Scientist: The target is a DUF6876 domain-containing protein from Chroococcidiopsis, possibly just one domain of it.

Its sequence is MNDCQTTELTRELLAQFRGTTLFYPHPSQHFLCTEGVCYLVEKSSAQWLLDAIASYQPFLRKDPYLRHCQHWQLTVDIDRSAKLMCAKGFINAAVVEKIERTDFPLSELELYLVDGILQLSTEYCCT

The starting minibinder is QRREELREEFKELMKELFKLDAENYPDWYPFLEYVQNDEISDEEIERFLKRFKNIFELYKAEQ

Where does it sit?

Colleague: Its second and third helices lie against the target's helical stretch from W48 to K62, with the loop residues S28 and H30 on one side and a strand around E97 on the other. These structures and binding effects, however plausible, are all computed rather than measured.

Scientist: Each step alters the binder's best design so far. First comes R47V, at an arginine that grazes target W48. How would it change the interaction?

Colleague: It is predicted to weaken it greatly. Valine makes no steady contact, and binder D27 loses target H30 and P58, though binder N24 and Y25 gain contacts. Valine's poor fit in helices may contribute.

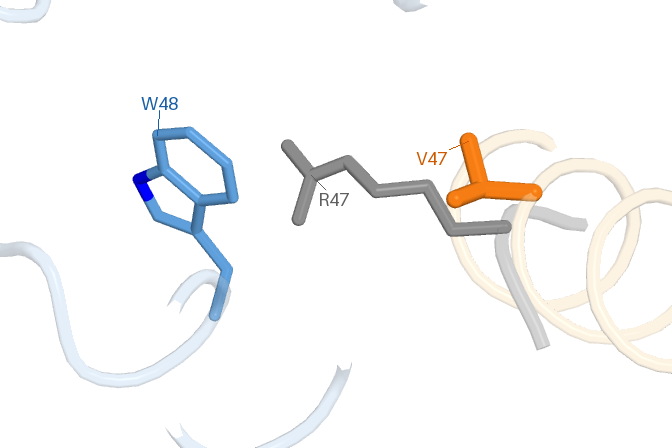
R47V near target W48, with the old side chain gray, the new one orange and target residues blue. Here and below, any dashes link polar atoms that lie close in one sampled model; the discussion ignores those that don't recur across predictions.

Scientist: Next are F31Y, Y59W and E62N. Binder F31 rests on target S28, H30, A54 and S55. Binder Y59 and E62 touch target F59, and E62 pairs with target K62. Is this variant worse?

Colleague: Yes, far worse in the prediction, with no reliable placement on the target. Larger rings might crowd the interface, but the three changes can't be separated.

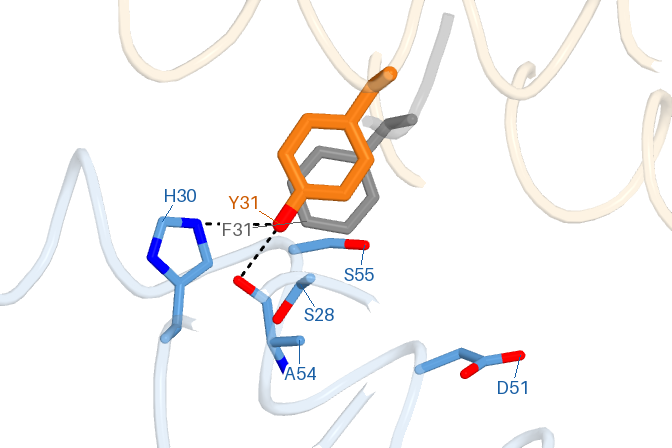
F31Y with target S28, H30, D51, A54 and S55.

Scientist: What about N24Q, R47I and F52Y? The old residues brush target P58, brush W48 and lie on S55, respectively. Stronger or weaker?

Colleague: Much weaker, as modelled. Q24 meets target P58 and hydrogen-bonds to R61, and Y52 keeps S55, but I47 has no steady partner. Binder F31 also loses target H30, and binder F48 loses target D51.

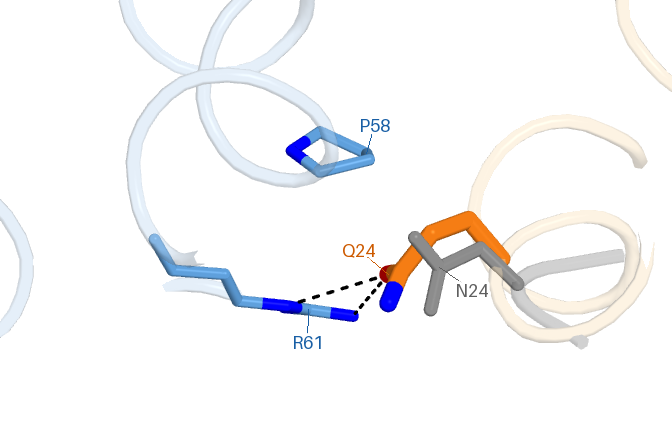
N24Q with target P58 and R61.

Scientist: Now D27Y. The aspartate touches target H30 and P58, hydrogen-bonds to H30 through the backbone and forms a salt bridge with R61. What would that do?

Colleague: It would strengthen predicted binding, so it is carried forward. Tyrosine keeps the backbone bond and lies against all three residues. Binder N24 gains a hydrogen bond to target R61, and binder W28 one to the target's S55 backbone. A broad ring probably covers this patch well enough to outweigh the lost charge pair.

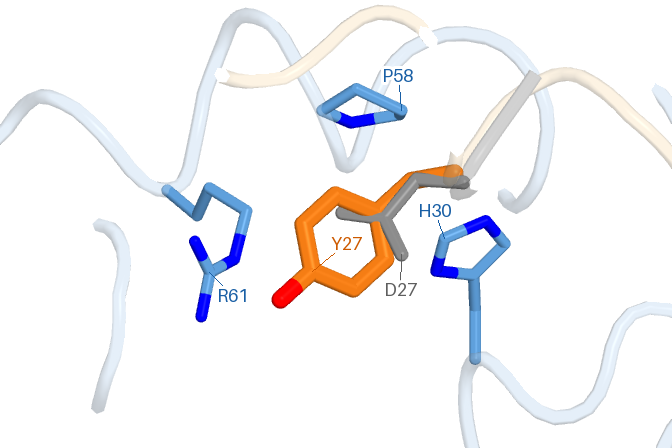
D27Y with target H30, P58 and R61.

Scientist: On that design come Y25E, E33S and K50R. Only K50 has a steady contact, a hydrogen bond to the target's K98 backbone. Is this worse?

Colleague: Yes, it is predicted to be worse. None of the new residues holds the target, and W28's bond to target S55 goes too. Those lost bonds may matter, but no single change can be blamed.

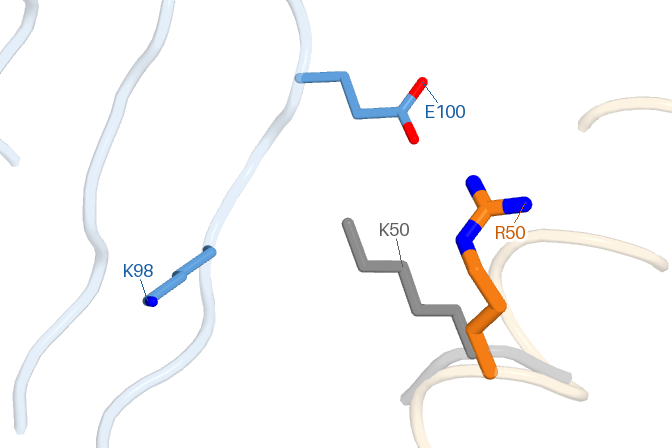
K50R with target K98 and E100.

Scientist: K15L replaces a first-helix lysine with no steady target contact. A stronger binder or a weaker one?

Colleague: A weaker one, by prediction. Leucine makes no contact either. Binder W28 loses its bond to target S55, while binder N24 gains one to the target's P58 backbone. Any effect seems indirect.

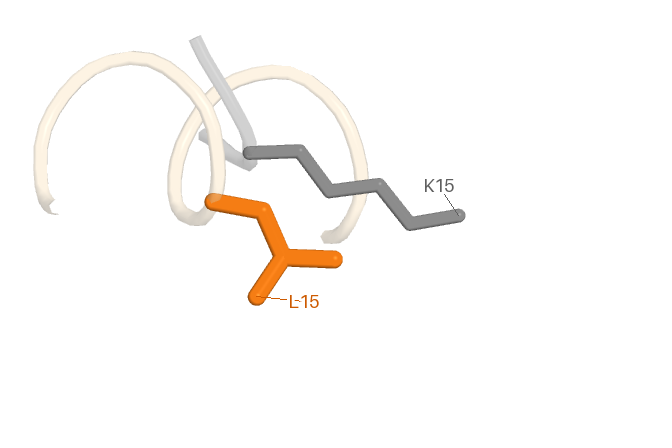
K15L, with no target residue close enough to draw.

Scientist: How would R47Q, again at the arginine skimming target W48, affect the interaction?

Colleague: It would sharply weaken modelled binding. Glutamine finds no steady partner, and binder F48 leaves target D51. Glutamine suits helices, so helix preference alone won't explain this position. Arginine's charge may help near the target's acidic D51 and E97, though the contacts don't show that.

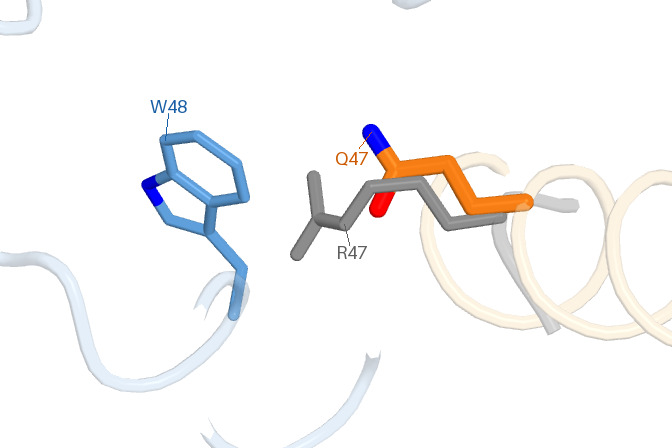
R47Q with target W48.

Scientist: L58F changes a leucine nestled against target Y56 and F59. Is it worse than the best design so far?

Colleague: Yes, it is predicted to be far worse, and no dependable complex emerges. The space beside those rings probably fits leucine but not a larger, rigid ring.

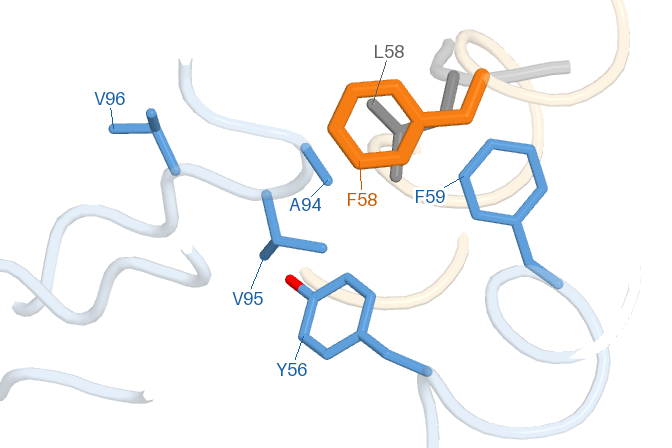
L58F with target Y56, F59, A94, V95 and V96.

Scientist: Consider W28I, F48Y and Y59E. Binder W28 touches target P58 and bonds to S55's backbone, F48 lies on target D51, and Y59 on target F59 and K62. Stronger or weaker?

Colleague: Much weaker in the model. I28 keeps only P58, and Y48 just skims D51 and S55. E59 still touches F59 and pairs with K62, but binder E62 loses that salt bridge, and binder Y27 its backbone bond to target H30. New charge pairing apparently can't offset the combined losses.

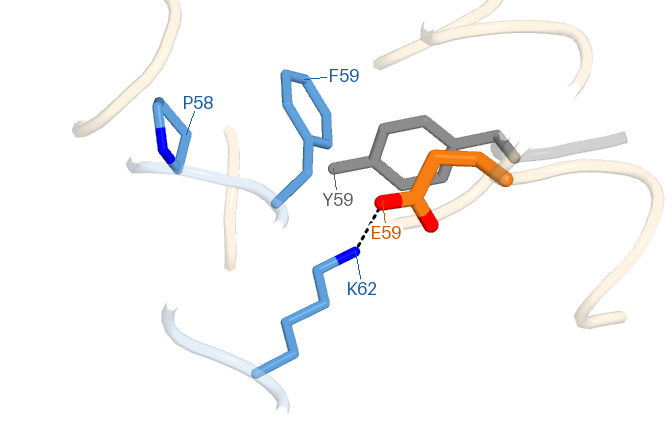
Y59E with target P58, F59 and K62.

Scientist: Then F31Y, E33A and Y59F. Binder F31 covers target S28, H30, A54 and S55, E33 has no steady partner, and Y59 meets target F59 and K62. What would happen?

Colleague: Predicted binding would fall steeply, with no trustworthy pose. Both F31Y variants behave this way, hinting that an extra hydroxyl fits poorly, though neither isolates it.

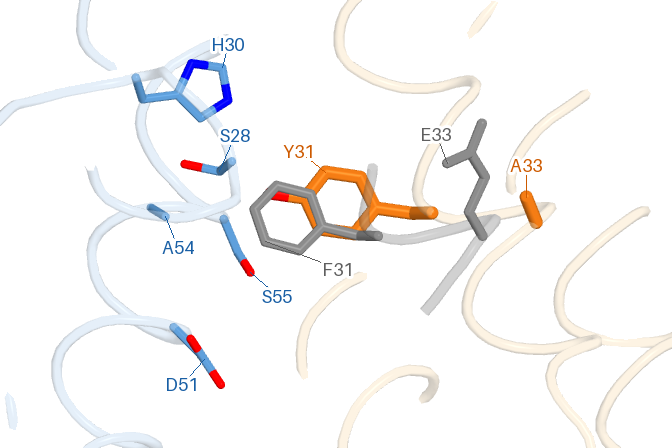
F31Y and E33A with target S28, H30, D51, A54 and S55.

Scientist: Is Y59H alone worse, given that the tyrosine lies against target F59 and K62?

Colleague: Yes, the prediction is worse. Histidine still touches F59 and hydrogen-bonds to K62, and binder D21 pairs with K62, but W28's bond to target S55 disappears. Tyrosine's size and shape may suit this spot better.

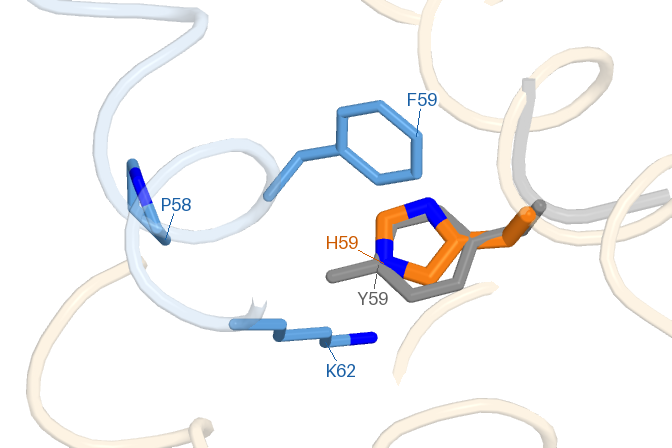
Y59H with target P58, F59 and K62.

Scientist: Next, N24H, W28Y and Q36E. Binder N24 bonds to target R61, W28 touches target P58 and bonds to S55's backbone, and Q36 has no steady contact. Stronger or weaker?

Colleague: A stronger binder, as computed, and all three changes are kept. H24 lies against target R61 and K62, Y28 keeps P58, and E36 has no steady partner. Binder D21 gains a salt bridge to K62. Better coverage of that basic patch may outweigh the two lost hydrogen bonds, but the credit belongs to the set.

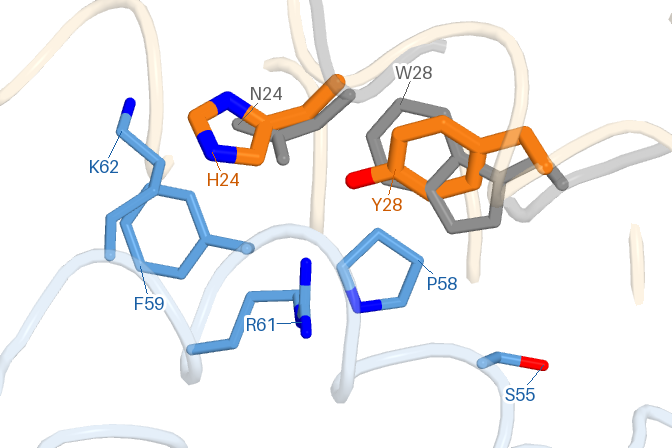
N24H and W28Y with target S55, P58, F59, R61 and K62.

Scientist: From there, take R47Q, K50R and K53R. Binder R47 grazes target W48, K50 now pairs with target E100, and K53 has no steady partner. How would the interaction change?

Colleague: It is expected to weaken greatly. Q47 hydrogen-bonds to target E97, but R50 only brushes E100 and R53 makes no steady contact. R47Q was costly alone, making it a likely contributor.

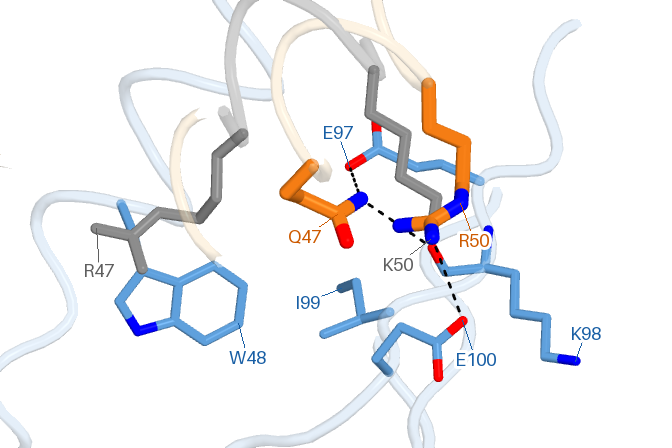
K50R and R47Q with target W48, E97, K98 and E100.

Scientist: Y27F removes a hydroxyl. The tyrosine covers target H30, P58 and R61, with hydrogen bonds to H30 and R61. Is the variant worse?

Colleague: No, it is predicted to be about equivalent, and tyrosine stays. Phenylalanine keeps everything except the R61 hydrogen bond, suggesting that the ring does the work.

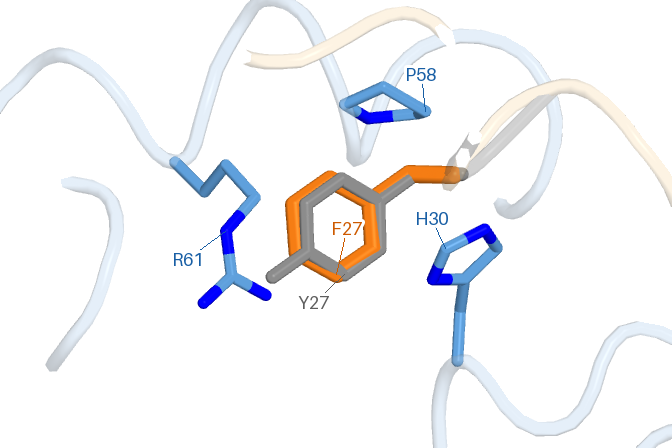
Y27F with target H30, P58 and R61.

Scientist: What of D21S, F31W and F52A? Binder D21 pairs with target K62, F31 sits on target S28, H30, A54 and S55, and F52 on S55. Stronger or weaker?

Colleague: Far weaker by prediction, with no convincing placement. Crowding at 31, a gap at 52 and the missing charge at 21 could each contribute.

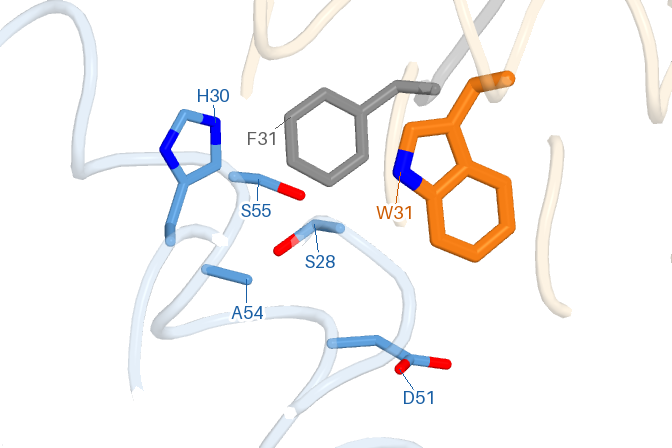
F31W with target S28, H30, A54 and S55, the variant laid onto the earlier design's pose.

Scientist: Now R47M, R51M and Y59H. Binder R47 brushes target W48, R51 lies along target A52, S55 and Y56 and pairs with E97, and Y59 touches target F59. What would these do?

Colleague: They would greatly weaken predicted binding, leaving the pose uncertain. Methionine offers length but cannot form the E97 salt bridge. The other two positions are already sensitive, so R51M's share is unknown.

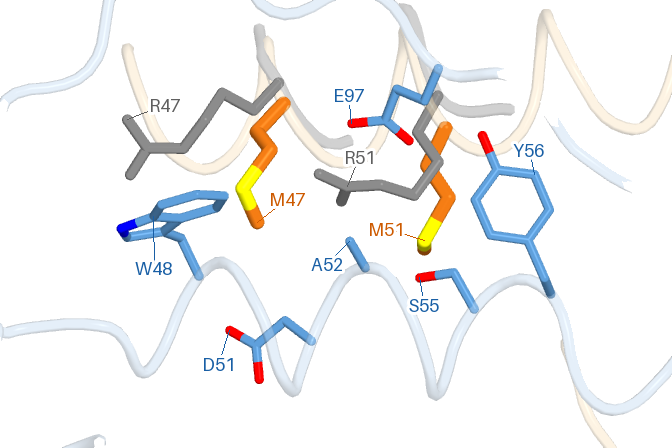
R51M and R47M with target W48, A52, S55, Y56 and E97, the variant laid onto the earlier design's pose.

Scientist: Take D21Y, R47I and E62Y. Binder D21 and E62 both pair with target K62, E62 also touches target F59, and R47 grazes target W48. Is this worse?

Colleague: Yes, far worse as modelled, and the binder sits differently. Y21 now touches target K98 and bonds to its backbone, while I47 and Y62 have no steady contacts. Losing both acidic partners of K62 may help unseat it.

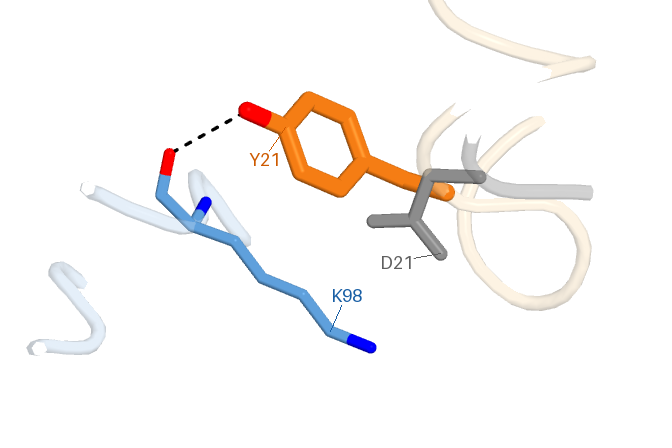
D21Y with target K98, the old binder laid onto the new pose.

Scientist: Which design is best overall?

Colleague: The one carrying N24H, D27Y, W28Y and Q36E. It has a confidently modelled interface and is predicted to bind better than the start.

Its sequence is QRREELREEFKELMKELFKLDAEHYPYYYPFLEYVENDEISDEEIERFLKRFKNIFELYKAEQ

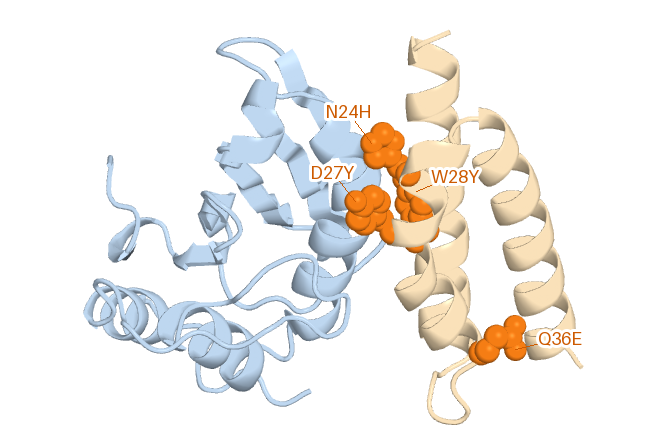
The final complex, with the target pale blue, the binder pale orange and side chains that differ from the start as orange spheres.

Scientist: So what does this target want from a binder?

Colleague: The predictions favor an aromatic ring at binder position 27, against target H30, P58 and R61, with its hydroxyl optional. They favor leucine at 58 and tyrosine at 59 by the target's Y56 and F59, and arginine at 47 despite its slight contact.

Less certainly, since these were changed only in groups, they favor phenylalanine at binder positions 31, 48 and 52, histidine at 24 with tyrosine at 28, and complementary charges: binder D21 and E62 for target K62, binder R51 for target E97, and binder K50 for target E100. Binder N54 and I55 also meet target Y56 but go untested.

The predictions argue against enlarging 58 and probably 31, replacing R47, or assuming that a residue without target contacts, such as binder K15, is free to change.